Substitutions in a minibinder against a DUF4351 domain-containing protein

The target is a DUF4351 domain-containing protein from Oceanospirillales.

Target sequence: MLAENLQNWAQKERNEGRLEGRNEGRNEGQSLALQKLIQLKFGELPEWAQQQIAQADSEQIDHWISTLLEADTLDTLFRKN

Starting binder, 88 residues: MSEEEEERARKRKQLEELVEMLINVLKEAGVPSEMLEELEEVLEKDLPGALKRLREILERYLEENAGDESIANKIVKVSLNILEKIES

The predicted pose of the binder on its target:
């Protein structure tokens, strides 16, 4: 069980290539913080919100964190256009 | 066990979990863990005291970092907003 997960992880690491440094650095902490703050403020984190956060760059995440102060609902926060 | 005591215990536990999550968010944002370390111990014993201390810590953090546009300051401001909701 645990050994199988390590094998799968090692297999994925062989595909690491040129992307590892760029994808992990910027958004990881901000994205996690935003998600937790949404859960804390609104009591939920729906899949559609998670998907939007996963696709956003750091500037967009920073904007949402700032907007969270004033947002009364998830719809207001994300401004579904 | 009385229904009222069971409900209060549930709400207290739920609030403790919310505060623990908020402390983790603040640590990830870069608030020094030594500022937050004392809260984890107090949280289990004195939830109102832990909330008051957390608010005071965050207010001081913002005073020391006034005008800083860092994401950490924004997260601290949101955290204070959440605490106000809990306390009201």
């Amino acid at each position: 069980m645990l050994a199988e997960n390590l094998q799968n992880w090692a297999q994925k690491e062989r595909n690491e290539g040129r992307l590892e440094g760029r994808n992990e650095g910027r958004n990881e902490g901000q994205s996690l913080a935003l998600q937790k703050l949404i859960q804390l403020k609104f009591g939920e984190l729906p899949e559609w919100a998670q998907q939007q956060i996963a696709q956003a760059d750091s500037e967009q995440i920073d904007h949402w964190i700032s907007t969270l102060l004033e947002a009364d609902t998830l719809d207001t926060l994300f401004r579904k256009n | 066990m009385s229904e009222e005591e069971e409900e209060r215990a549930r709400k207290r536990k739920q609030l403790e979990e919310l505060v623990e999550m908020l402390i983790n968010v603040l640590k990830e944002a870069g608030v020094p863990s030594e500022m937050l370390e004392e809260l984890e111990e107090v949280l289990e014993k004195d939830l109102p005291g832990a909330l008051k201390r957390l608010r005071e810590i965050l207010e001081r953090y913002l005073e020391e970092n006034a005008g800083d546009e860092s994401i950490a300051n924004k997260i601290v401001k949101v955290s204070l907003n959440i605490l106000e909701k809990i306390e009201s």

Every structure and binding outcome described here is a computational prediction, not a measurement.

Round 1 makes p.Leu22Met/p.Lys74Arg in the starting binder, which serves as the template, meaning the best design so far. Leu22, in binder helix 1, rests against target Leu40. Lys74, in binder helix 4, forms a salt bridge with target Asp62 and a hydrogen bond with target Ser66. Where these substitutions are made, predicted affinity drops sharply. The variant cannot be placed reliably on the target. Arginine keeps the charge, but its broad tip may suit these partners less well; the methionine could also be responsible.

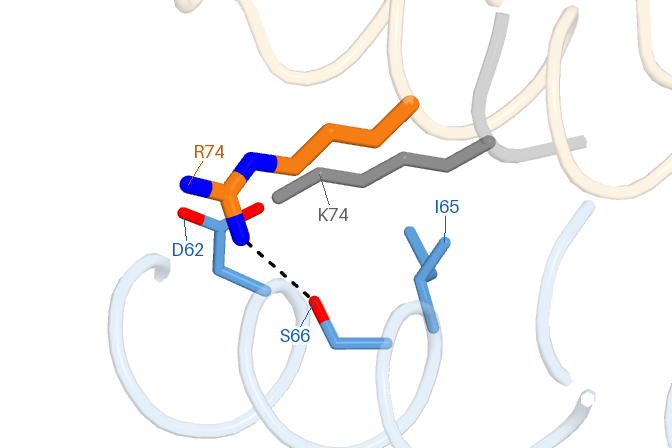
Binder p.Lys74Arg beside target Asp62, Ile65 and Ser66, with the old side chain gray, the new one orange and target residues blue. Here and below, any dashes link polar atoms that lie close in one sampled model; the text follows the consensus of the predictions, so the two can differ.

Round 2 tries p.Lys74Gly/p.Lys85Ala, replacing the same lysine and another in helix 4 that only grazes target Lys41. If these are introduced, the predicted verdict is severe impairment. No dependable complex emerges. Glycine cannot reach target Asp62 or Ser66 and tends to loosen helices, making it the likelier cause.

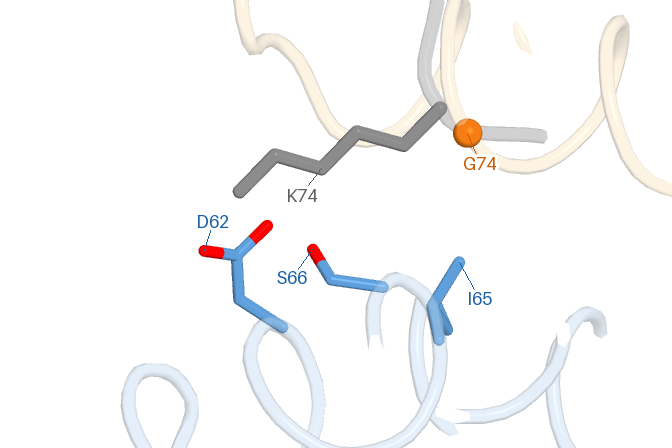
Binder p.Lys74Gly near target Asp62, Ile65 and Ser66, overlaid on the template's pose.

Round 3 is p.Ile71His/p.Lys74Asn. Besides the salt-bridging lysine, it replaces helix 4's Ile71, which lies against target Gln30 and Ile65. The predicted interface is far worse than the template's. Its geometry is uncertain, but histidine brings polarity to a partly nonpolar site, and asparagine is short and uncharged. Every replacement of Lys74 so far accompanies a large loss, though always alongside another substitution.

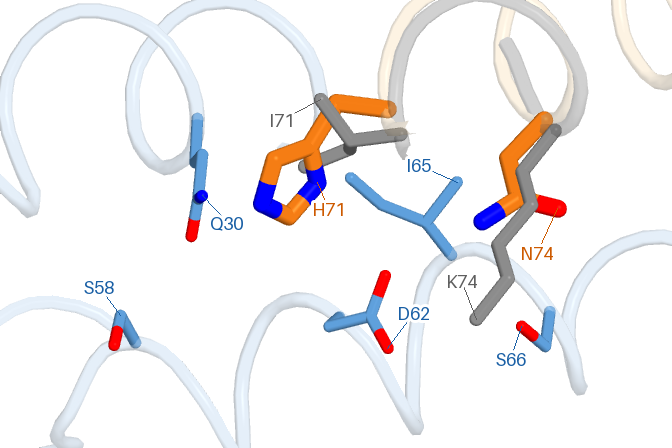
Binder p.Ile71His/p.Lys74Asn near target Gln30, Asp62, Ile65 and Ser66, overlaid on the template's pose.

Round 4 tests p.Glu28Lys/p.Asn81Met. Glu28, in helix 1, brushes target Leu32, while Asn81, in helix 4, hydrogen-bonds to target Lys41 and touches target Leu69. For this variant, binding probably deteriorates. Its position on the target is unresolved. Methionine cannot reproduce the amide's hydrogen bond, and the charge reversal at position 28 may add to the cost.

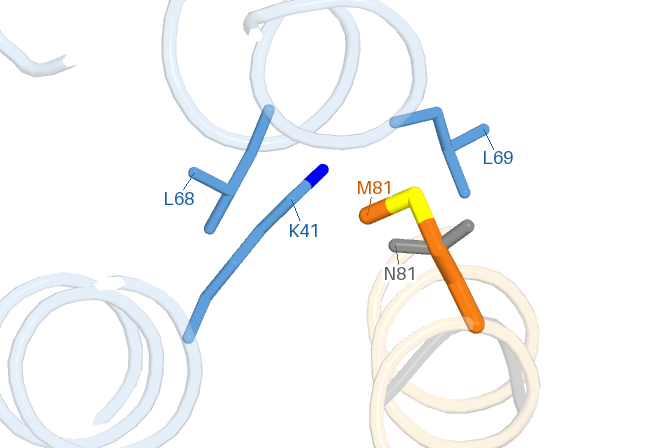
Binder p.Asn81Met near target Lys41, Leu68 and Leu69, overlaid on the template's pose.

Round 5 introduces p.Val78Tyr/p.Lys85Asp. Val78, in helix 4, nestles among target Leu37, Ile65, Leu68 and Leu69, whereas Lys85 is peripheral. The resulting binder is expected to be much looser than the template. No trustworthy arrangement is found. A hydrophobic hollow that fits valine plausibly lacks room for tyrosine, although the aspartate's effect cannot be separated out.

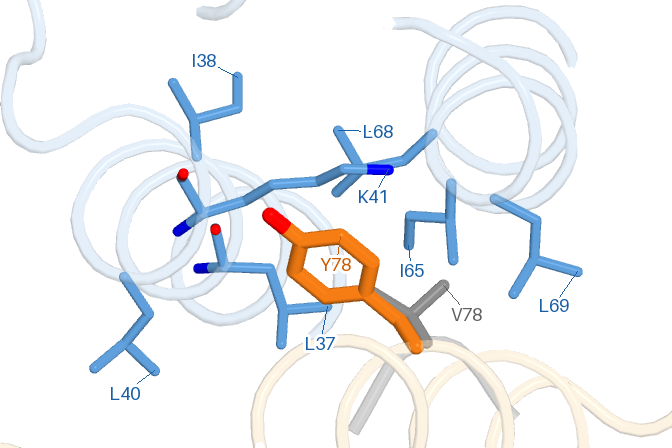
Binder p.Val78Tyr among target Leu37, Ile65, Leu68 and Leu69, overlaid on the template's pose.

Round 6 makes p.Leu22Val/p.Glu28Ile, at the helix 1 residues that meet target Leu40 and skim target Leu32, respectively. The model indicates essentially unaltered binding. Neither new side chain keeps a consistent hold on the target. Binder Val25 also leaves target Ala33, and binder Asn81 loses its hydrogen bond to target Lys41. These contacts seem individually dispensable here, so losing that bond may not be enough to explain round 4.

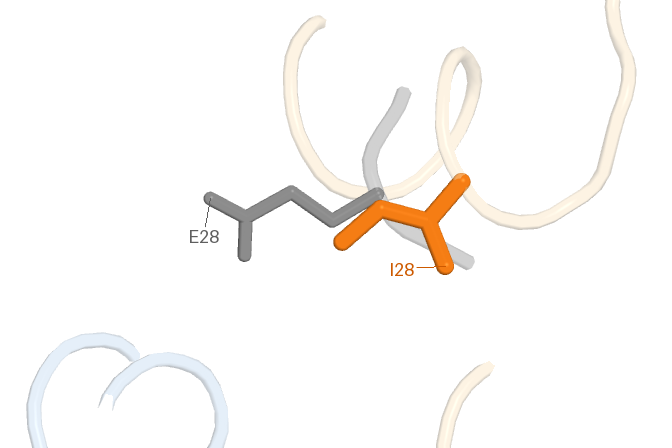
Binder p.Glu28Ile, with the template overlaid on the new pose and no target residue near enough to draw.

Round 7 combines p.Glu28Arg/p.Lys77Glu/p.Ile82Val. Glu28 lies at the edge of the interface; in helix 4, Lys77 leans on target Leu69, and Ile82 on target Leu40 and Lys41. With these substitutions, computed affinity falls steeply. There is no reliable complex to inspect. Valine may cover the target leucine less fully, but two simultaneous charge reversals leave the cause open.

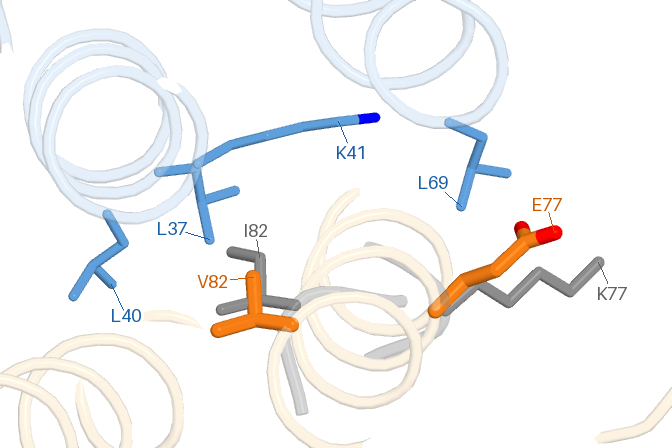
Binder p.Lys77Glu/p.Ile82Val near target Leu37, Leu40, Lys41 and Leu69, overlaid on the template's pose.

Round 8 tries p.Ile71Asn/p.Ile75Tyr. Both isoleucines touch target Ile65, with Ile71 also reaching target Gln30, and Ile75 target Ala33 and Leu37. If both are replaced this way, the forecast is heavy impairment. The docking is uncertain. Asparagine removes hydrophobic surface, while tyrosine may be too bulky for the space one helical turn along.

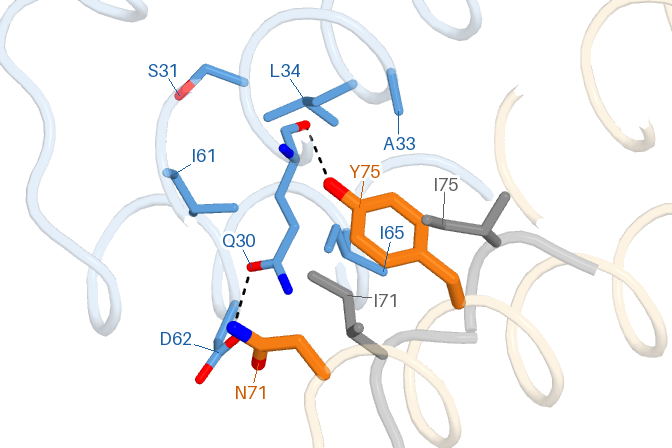
Binder p.Ile71Asn/p.Ile75Tyr beside target Gln30, Ala33, Leu34 and Ile65.

Round 9 is p.Asn24His/p.Ile75Ala/p.Val78Tyr. Asn24, in helix 1, has no lasting target contact, while Ile75 and Val78 share target Leu37 and Ile65. The modelled interface is much poorer than the template's. No convincing binding mode appears. Tyrosine at position 78 again accompanies a large loss, consistent with crowding, and alanine at 75 may leave a cavity.

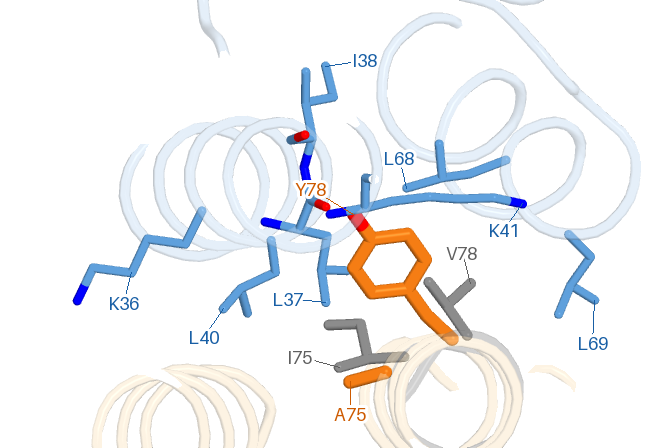
Binder p.Ile75Ala/p.Val78Tyr near target Leu37, Leu40, Leu68 and Leu69, overlaid on the template's pose.

Round 10 tests p.Leu22Thr/p.Lys85Ser, changing residues that touch target Leu40 and, faintly, target Lys41. For this variant, binding probably stays about the same. Neither replacement engages the target consistently. The binder shifts, so that its Met21 gains target Leu37 while its Val25 leaves target Ala33, Lys36 and Leu37. Helix 1 apparently can settle in more than one way, and neither Leu22 nor Lys85 looks essential.

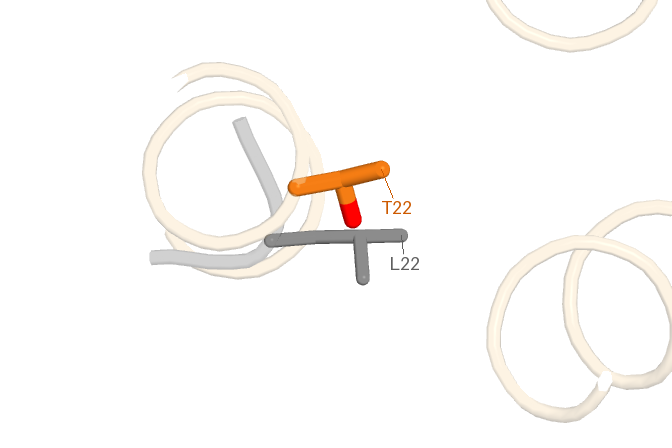
Binder p.Leu22Thr, with the template overlaid on the new pose and no target residue in drawing range.

Round 11 introduces p.Ile71Val/p.Val78Lys/p.Ile82Met. The original residues run along helix 4, from target Gln30 and Ile65, through the leucine-rich hollow, to target Leu40 and Lys41. The result is predicted to bind far more loosely than the template. Its placement is unreliable. Burying lysine's charge among leucines is the most plausible cause, though the other substitutions may contribute.

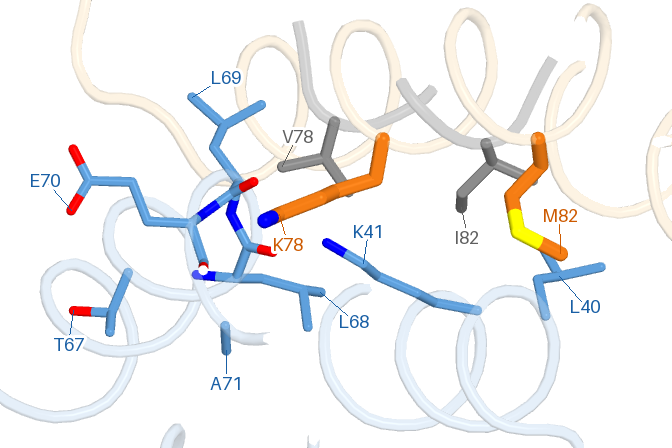
Binder p.Val78Lys/p.Ile82Met near target Leu40, Lys41, Leu68 and Leu69, overlaid on the template's pose.

Round 12 makes p.Ile57Val/p.Ile71Phe/p.Ile75Val. Ile57, in helix 3, has no regular target contact; Ile71 meets target Gln30 and Ile65, and Ile75 meets target Ala33, Leu37 and Ile65. The model indicates improved binding, and this variant becomes the template.

Phe71 keeps its predecessor's partners and takes over target Ala33, while Val75 retains target Leu37 and Ile65. Val57 remains out of contact. Binder Met21 also gains target Trp9, and binder Lys74 gains target Ile65. The larger ring and smaller neighbor may together fill this nonpolar surface better, but no substitution is tested alone.

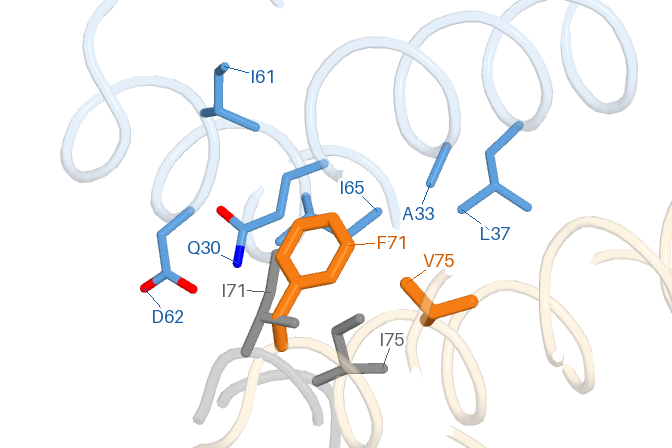
Binder p.Ile71Phe/p.Ile75Val beside target Gln30, Ala33, Leu37, Ile61 and Ile65.

Round 13 tries p.Met21Thr/p.Val31Ala. Met21, in helix 1, lies against target Trp9, Lys36 and Leu40, while Val31 sits in a loop with no stable target contact. Where these substitutions are made, predicted affinity climbs substantially, and both are carried into a new template.

The binder repositions, placing Thr21 against target Ala33 and Leu37; Ala31 makes no steady contact. Binder Gln14 and Glu17 now reach target Leu40, and binder Glu28 forms a salt bridge with target Arg26. Binder Leu22 gives up target Leu40, and binder Val25 leaves target Ala33 and Lys36. Compact threonine may let helix 1 seat more favorably, although the loop substitution could also help indirectly.

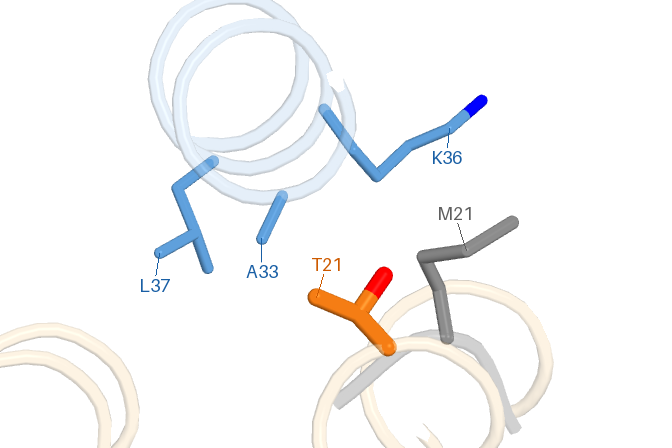
Binder p.Met21Thr near target Ala33, Lys36 and Leu37, with the previous template overlaid on the new pose.

Round 14 is p.Thr21Tyr/p.Glu28Trp, replacing the threonine on target Ala33 and Leu37 and the glutamate paired with target Arg26. If these are introduced, the predicted verdict is marked impairment.

Tyr21 touches target Ala33, Lys36, Leu37 and Leu40 and hydrogen-bonds to the Ala33 backbone, but Trp28 only skims target Arg26 and Gln30. The binder moves, and its Gln14, Glu17 and Leu18 all lose target Leu40. The tyrosine may prop helix 1 away, gaining contacts at its neighbors' expense, while tryptophan cannot maintain the salt bridge.

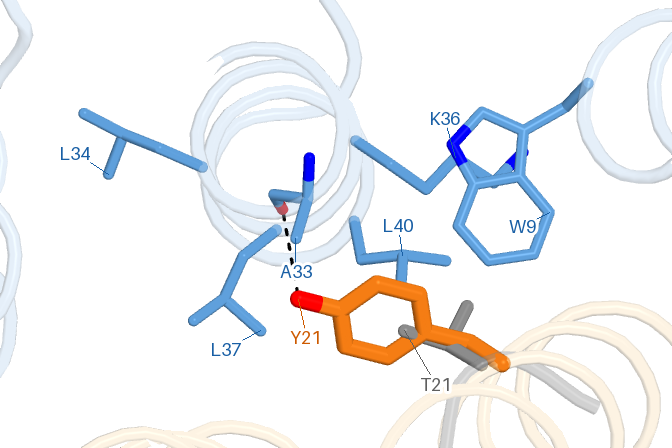
Binder p.Thr21Tyr near target Ala33, Lys36, Leu37 and Leu40, with the template overlaid on the new pose.

Round 15 tests p.Thr21Met/p.Phe71Ile, restoring two starting residues. Thr21 contacts target Ala33 and Leu37, and Phe71 now spans target Gln30, Ala33, Ile61 and Ile65. The predicted interface is worse than the template's.

Met21 keeps the threonine's partners and adds target Lys36, while Ile71 trades target Ala33 and Ile61 for Asp62. Binder Lys77 gains target Leu69, but binder Glu17, Glu28 and Lys74 lose target Leu40, Arg26 and Ile65, respectively. This suggests that Thr21, Phe71 or both contribute to the earlier gains.

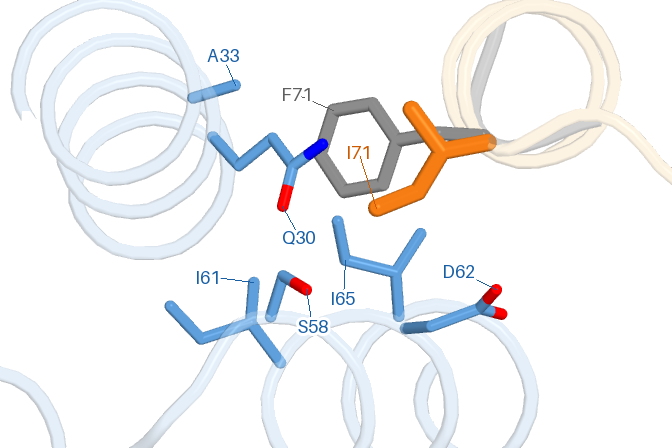
Binder p.Phe71Ile beside target Gln30, Ala33, Ile61, Asp62 and Ile65.

Round 16 introduces p.Glu17Tyr/p.Phe71Gly. Glu17, in helix 1, forms a salt bridge with target Lys36 and touches target Leu40, while Phe71 covers the patch around target Ile65. For this variant, binding probably deteriorates greatly.

Tyr17 meets target Trp9, Lys36 and Leu40 and hydrogen-bonds to target Gln39, but Gly71 scarcely reaches target Asp62. Binder Thr21 exchanges target Leu37 for Lys36, and binder Lys74 moves from target Ile65 onto Asp62. The bridge between binder Glu28 and target Arg26 also disappears. The tyrosine's contacts seemingly cannot offset the missing ring and lost charge pairs.

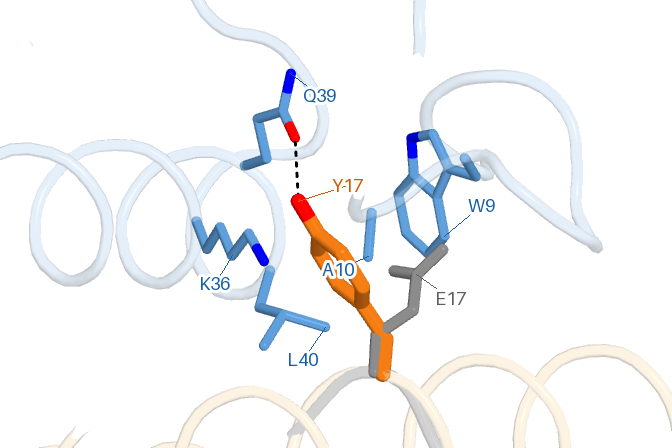
Binder p.Glu17Tyr near target Trp9, Lys36, Gln39 and Leu40, with the template overlaid on the new pose.

The best design is the round 13 template, carrying p.Met21Thr/p.Val31Ala/p.Ile57Val/p.Ile71Phe/p.Ile75Val. Its interface is modelled with confidence, and it is predicted to bind far better than the starting binder.

Final sequence: MSEEEEERARKRKQLEELVETLINVLKEAGAPSEMLEELEEVLEKDLPGALKRLREVLERYLEENAGDESFANKVVKVSLNILEKIES

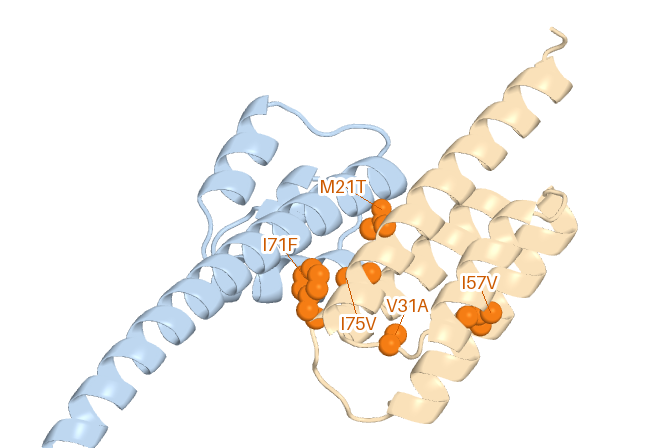
The whole final complex, with the target pale blue, the binder pale orange and side chains that differ from the start as orange spheres.

The predictions favor a binder that covers the target's hydrophobic helical face, chiefly Leu37, Leu40, Ile65, Leu68 and Leu69, with closely fitting side chains. On binder helix 4, that means phenylalanine at 71, compact valines at 75 and 78, and isoleucine at 82. On helix 1, they favor a small residue such as threonine at 21, with Gln14, Glu17 and Leu18 gathered on target Leu40. Polar partners complete the interface: binder Lys74 with target Asp62 and Ser66, binder Glu17 with target Lys36, binder Glu28 with target Arg26, and binder Asn81 with target Lys41. Binder positions 22 and 85 appear more tolerant, at least in the starting design.

Because substitutions always come in combination, advice on any one position is an inference. The predictions argue against replacing binder Lys74, putting glycine or polar residues at 71, placing tyrosine at 21, 75 or 78, burying a charge at 78, or trading helix 1's salt bridges for aromatic bulk.